Q: The target is a CPXCG motif-containing cysteine-rich protein from the Alteromonas/Salinimonas group.

Target sequence: MNANEQHEYMCPHCNHINEIEHDCIRNMYKEQYTKCSECGANLEIVPADGIGDQINLVVSVAAPDNAIS

Starting minibinder: ESLFRRVLKLFRKNGKEIFEKAFEEYKKTGSSIVEIRAVLPDSGETVTIRAEMIDEENLTFKFYINLKGLRVEIMMTRLSSGTWSTVARRLPN

A model of the two together, with the target as the first chain:
């Protein structure tokens, strides 16, 4: 059952484990933008293929000037 | 397209393969630090990735890439939920 499914990802700035709803990442390889719930960093999340038919959430700080945190 | 975004694209497209290659080399050699090669998706250039096994139980690798002077750290780990998390940071000079 895929409805209301959530996926975890780690913040690249503070390492906090965040969650994002499946509906926000259903378009594989399409960037989504969110904020870390702990430190407030602006994040770019791209869903990609993970190992074992799992999803891999590729996360970086969103703006180029924030690529180094 | 910045160099950092080229490294991001590599891990978006080939992160699974990169992890599998690193894990296979780790198991084969017994070394916590291994080198593997990958192909940049847009240019076709080969890059060398230095991979470090951080935590075998949580399947955590760190990958270090130097691309034309840009240094990037990528960490890939399997979270307890089964979702894979890949985080990318540019390393300071």
């Amino acid at each position: 059952m895929n409805a209301n499914e959530q996926h975890e990802y780690m913040c690249p700035h503070c390492n906090h484990i965040n969650e994002i709803e499946h509906d926000c990442i259903r378009n594989m390889y399409k960037e989504q933008y969110t904020k870390c719930s702990e430190c407030g960093a602006n994040l770019e999340i791209v869903p990609a293929d993970g190992i074992g038919d799992q999803i891999n959430l590729v996360v970086s700080v969103a703006a180029p000037d924030n690529a180094i945190s | 397209e910045s160099l950092f975004r080229r490294v991001l694209k590599l891990f978006r497209k080939n992160g699974k393969e990169i992890f599998e290659k690193a894990f296979e080399e780790y198991k084969k050699t017994g070394s916590s630090i291994v080198e593997i090669r990958a192909v940049l998706p847009d240019s076709g250039e080969t890059v060398t990735i230095r991979a470090e096994m951080i935590d075998e139980e949580n399947l955590t690798f760190k990958f270090y890439i130097n691309l034309k002077g840009l240094r990037v750290e990528i960490m890939m780990t399997r979270l307890s939920s089964g979702t894979w998390s890949t985080v990318a940071r540019r390393l300071p000079n």

A: Every structure and binding outcome here is a model's prediction, not a measurement.

Q: What does the first round's substitution, T to K at binder position 86, do?

A: It ranks far lower, so the start remains the reference. T86, in the binder's fifth strand, pairs its backbone with target L57 and V59, hydrogen-bonds to N56 and rests against V58. With lysine, the binder has no reliable placement. A long, charged side chain probably cannot replace a compact, strand-favoring one here.

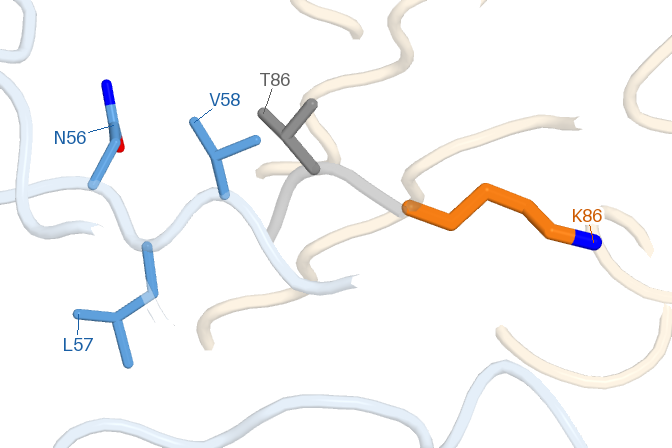
T to K at position 86 near target N56, L57 and V58, with the old side chain gray, the new one orange and target residues blue. These views use one predicted model apiece and draw its polar contacts as dashes; the text goes by what most predictions agree on, which may be fewer bonds.

Q: And M to W at position 75?

A: The ranking is about level, and the reference stays. The fourth strand's M75 touches target M10, while tryptophan finds no lasting partner, suggesting that this contact is dispensable.

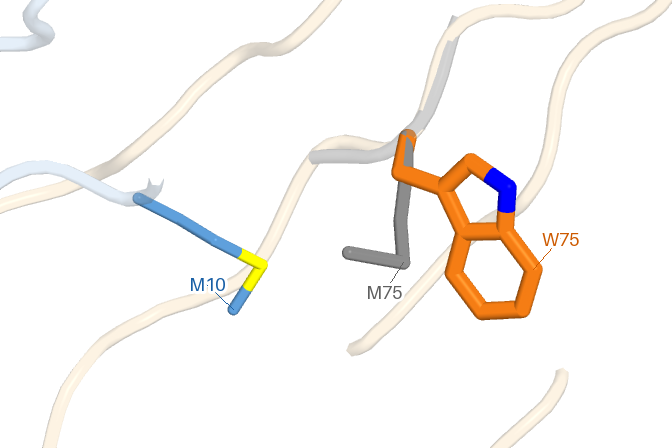
M to W at position 75, beside target M10.

Q: What about T to N at position 83 with W to G at position 84?

A: The pair ranks lower and is dropped. Glycine keeps the backbone pairing with target I55 and L57 but loses the tryptophan ring's contacts with G50, I51, Q54 and N56. Binder N83 trades target L57 for H7 and the E8 backbone. Losing the ring is a plausible cause, though neither substitution appears alone.

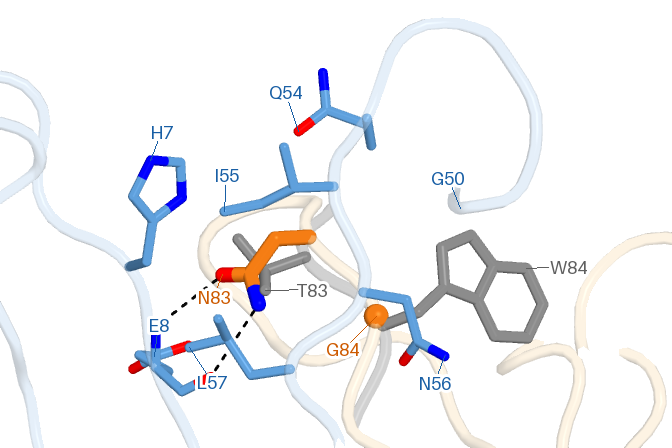
T to N at position 83 and W to G at position 84, with target H7, E8, G50 and Q54 through L57.

Q: How does R to F at position 89 fare?

A: Lower than the reference, which stands. Both side chains lie against target P12, so the contacts do not explain the drop.

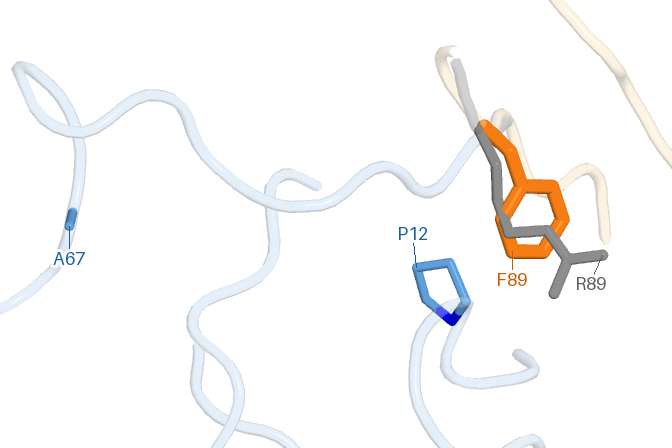
R to F at position 89, near target P12 and A67.

Q: And V to A at position 87?

A: This ranks higher and becomes the reference. Alanine still meets target M10 and P12. Binder M75 leaves M10, while S80 and S81 in the nearby loop form new hydrogen bonds to target E8. The smaller side chain may let the binder settle more snugly.

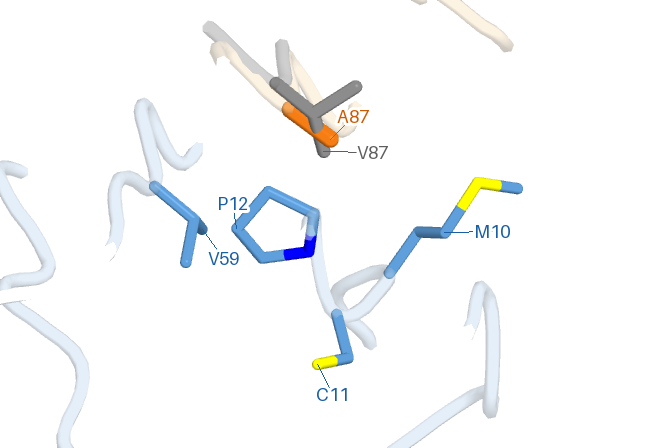
V to A at position 87, among target M10, C11, P12 and V59.

Q: What comes of R to K at position 90?

A: Little changes in rank, and arginine stays. It only grazes target D65, and lysine holds no contact, so this end of the strand seems to contribute little.

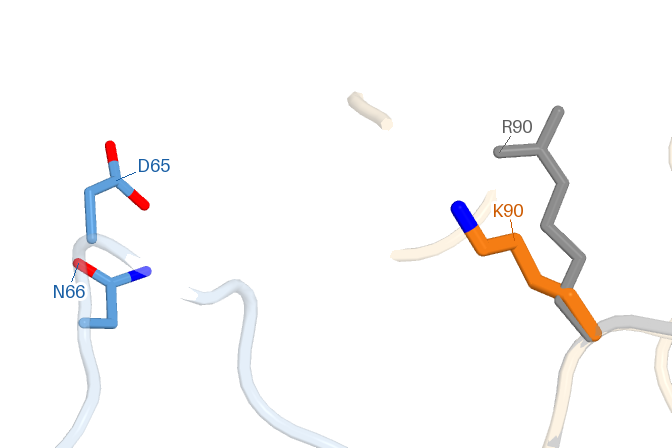
R to K at position 90, near target D65 and N66.

Q: Next, S to T at position 85 with A to Q at position 87?

A: Together they rank lower and are set aside. Threonine keeps the hydrogen bond to target M10's backbone but loses Y9. Glutamine still touches M10 and P12, yet the binder loop lets go of target E8. Crowding at 87 would fit the earlier round, but threonine may share the blame.

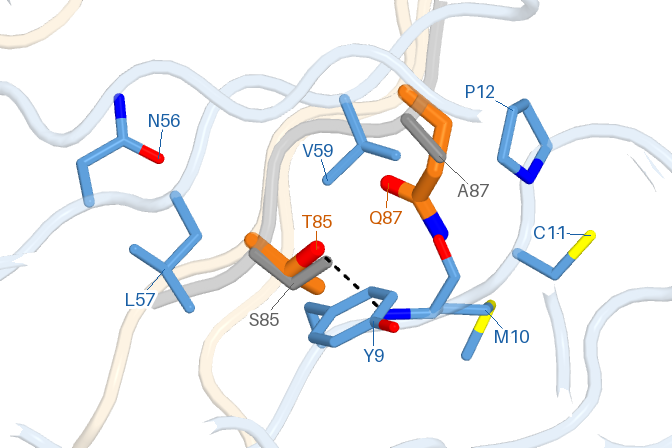
S to T at position 85 and A to Q at position 87, with target Y9 through P12, N56, L57 and V59.

Q: What about T to H at position 83 with A to N at position 88?

A: This design ranks far lower, leaving the reference in place. In the reference, T83 hydrogen-bonds to target H7 and touches L57. Histidine gives up both interactions, though it stays against H7 and bonds to the E8 backbone. Binder N88 keeps the backbone pairing with target V59, but the loop's hydrogen bonds to E8 vanish, and binder F4 leaves target S60. Either substitution could be responsible.

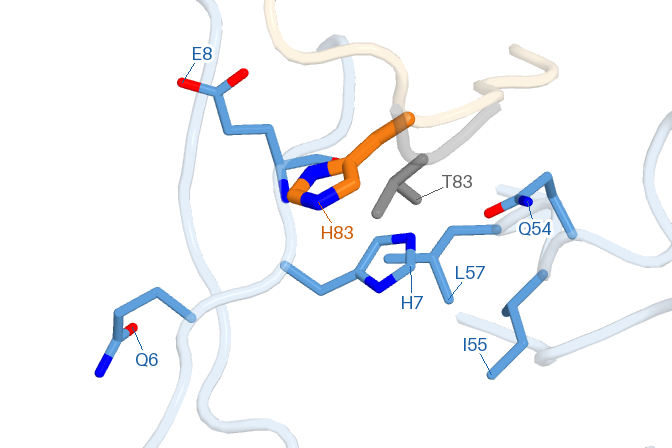
T to H at position 83, with target H7, E8, I55 and L57.

Q: And R to K at position 5 with F to L at position 11?

A: They rank about even and are not kept. In the binder's first helix, lysine loses R5's salt bridge to target E44, while leucine, like phenylalanine, merely brushes N56 and V58. That salt bridge appears nonessential, perhaps because binder R12 also reaches E44.

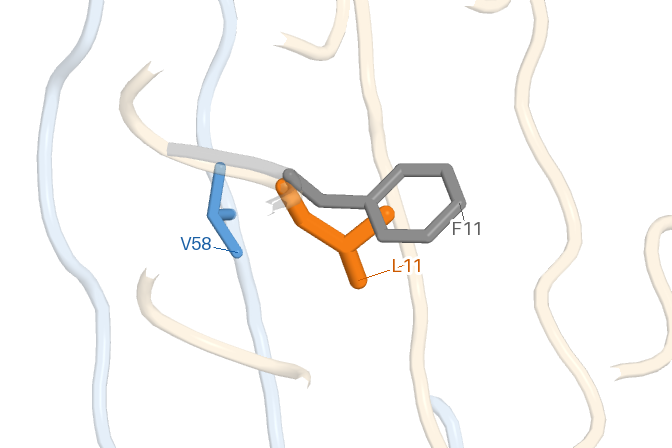
F to L at position 11, near target V58.

Q: What does K to H at position 16 do?

A: The rank holds steady, and so does the reference. The helix's K16 lies against target I51, whereas histidine only skims G50 and I51. Binder W84 also loses its hydrogen bond to the I51 backbone, with no evident cost.

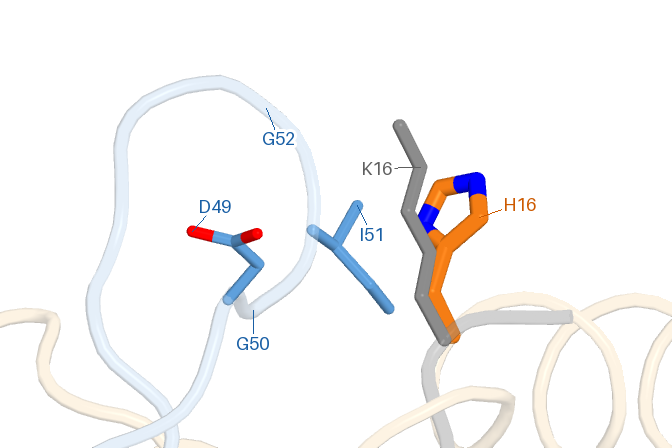
K to H at position 16, beside target D49 through G52.

Q: How about N to L at position 14 with E to K at position 20?

A: The pair ranks higher, and both carry forward. Position 14 has no lasting target contact either way. K20 rests against target I51, which glutamate hardly reached, and binder K16 gains G50. Lysine offers a longer hydrocarbon stem and a charge that suits this acidic target, while leucine may stabilize the helix. Their shares cannot be separated.

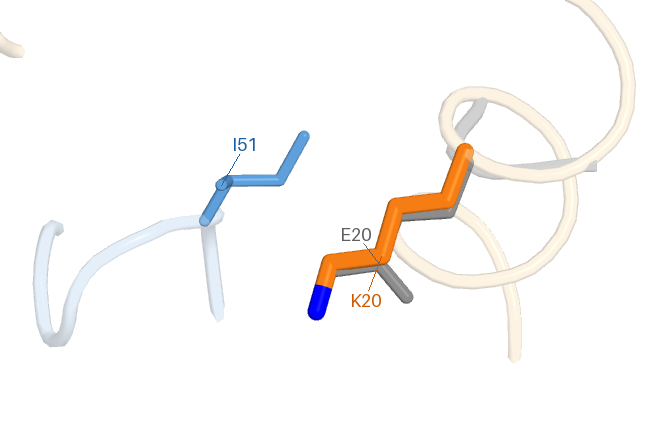
E to K at position 20, beside target I51.

Q: And L to M at position 79?

A: Methionine ranks higher, giving a new reference. This fourth-strand residue keeps target E8 and I17 but loses Y9, while binder K16 picks up target D49. A flexible, unbranched chain may fit better, although the contacts give no clear explanation.

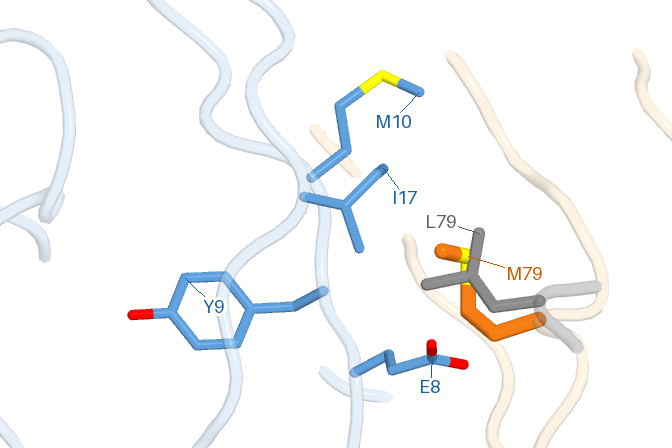
L to M at position 79, with target E8, Y9, M10 and I17.

Q: What follows from A to I at position 88?

A: It ties, roughly, so alanine stays. Isoleucine keeps the backbone pairing with target V59 and adds contact with V58, while binder K16 loses target D49. The extra hydrophobic bulk fits without evident benefit.

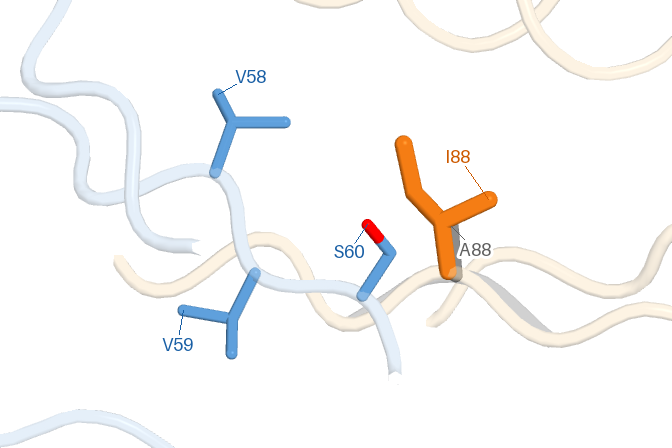
A to I at position 88, beside target V58, V59 and S60.

Q: And F to Y at position 11 with S to K at position 80?

A: The ranking hardly moves, and neither is adopted. Tyrosine remains at the fringe of target N56 and V58. Lysine loses S80's hydrogen bonds to target E8, while binder M75 regains target M10. Those bonds alone therefore seem unlikely to explain the earlier shifts in rank.

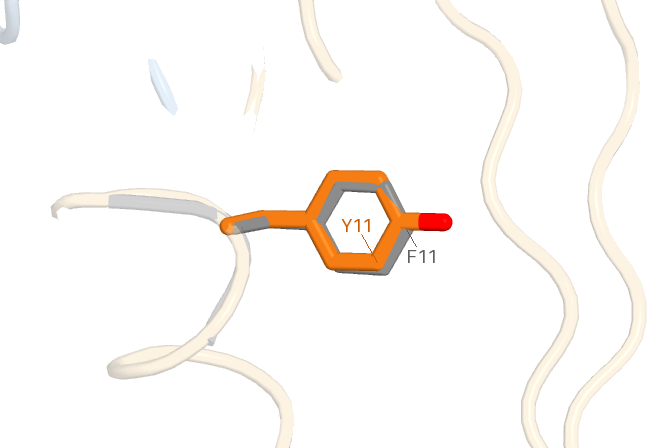
F to Y at position 11, with no target residue close enough to draw.

Q: What about R to M at position 12?

A: Its rank is much the same, and arginine is retained. Methionine loses the salt bridge to target E44 but still covers V46 and V58. Nonpolar contact may be enough from this helix position.

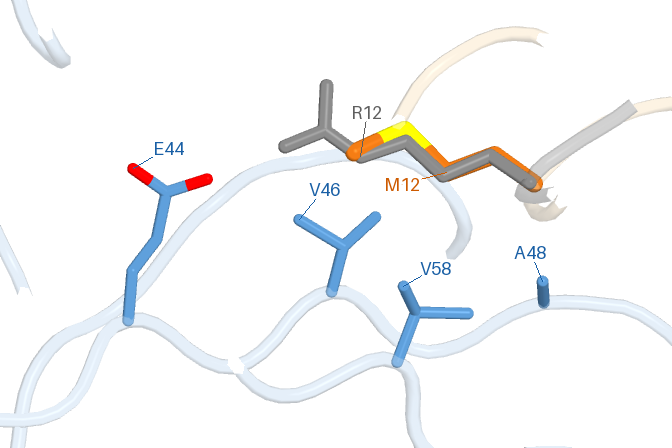
R to M at position 12, with target E44, V46, A48 and V58.

Q: And T to L at position 83 with A to V at position 87?

A: The combination ranks far lower and is discarded. Leucine touches target H7 and I55 but loses L57 and the hydrogen bond to H7. Valine still meets M10 and P12. Binder M79 leaves target I17 and S80 releases E8, though binder R89 gains hydrogen bonds to target P12 and N15. Restoring valine undoes an earlier gain, but leucine's share is unknown.

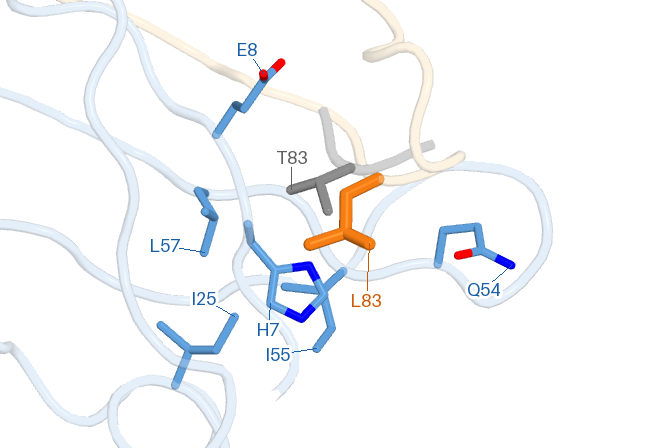
T to L at position 83, with target H7, E8, I55 and L57.

Q: Which design ranks highest overall?

A: The reference carrying N to L at position 14, E to K at position 20, L to M at position 79 and V to A at position 87. It ranks far higher than the start, with a confidently predicted interface.

Final sequence: ESLFRRVLKLFRKLGKEIFKKAFEEYKKTGSSIVEIRAVLPDSGETVTIRAEMIDEENLTFKFYINLKGLRVEIMMTRMSSGTWSTAARRLPN

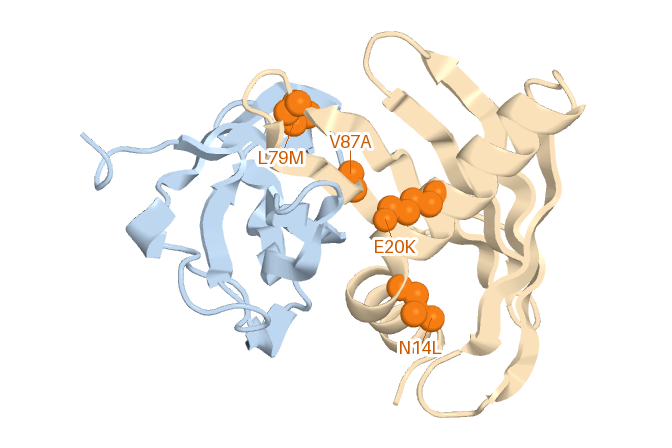
The final complex, with the target pale blue, the binder pale orange and side chains that differ from the start as orange spheres.

Q: What does this target want from a binder?

A: The predictions favor a strand that pairs with target I55, L57 and V59 through binder positions 84, 86 and 88. Along it, they favor tryptophan at 84 against target G50 and I51, compact threonine at 86 beside N56, and small alanine at 87 against M10 and P12. Threonine at 83, by target H7, looks worth keeping, although its replacements, like the one at 84, all come with a second substitution.

Around that strand, they prefer methionine at 79 against target E8 and I17, and a helix covering V46, V58 and I51, with leucine at 14 and lysine at 20 favored as a pair. Either salt bridge to target E44 seems individually expendable. The predictions argue against lysine at 86, phenylalanine at 89, added bulk at 87 and, more tentatively, larger residues at 83 or glycine at 84.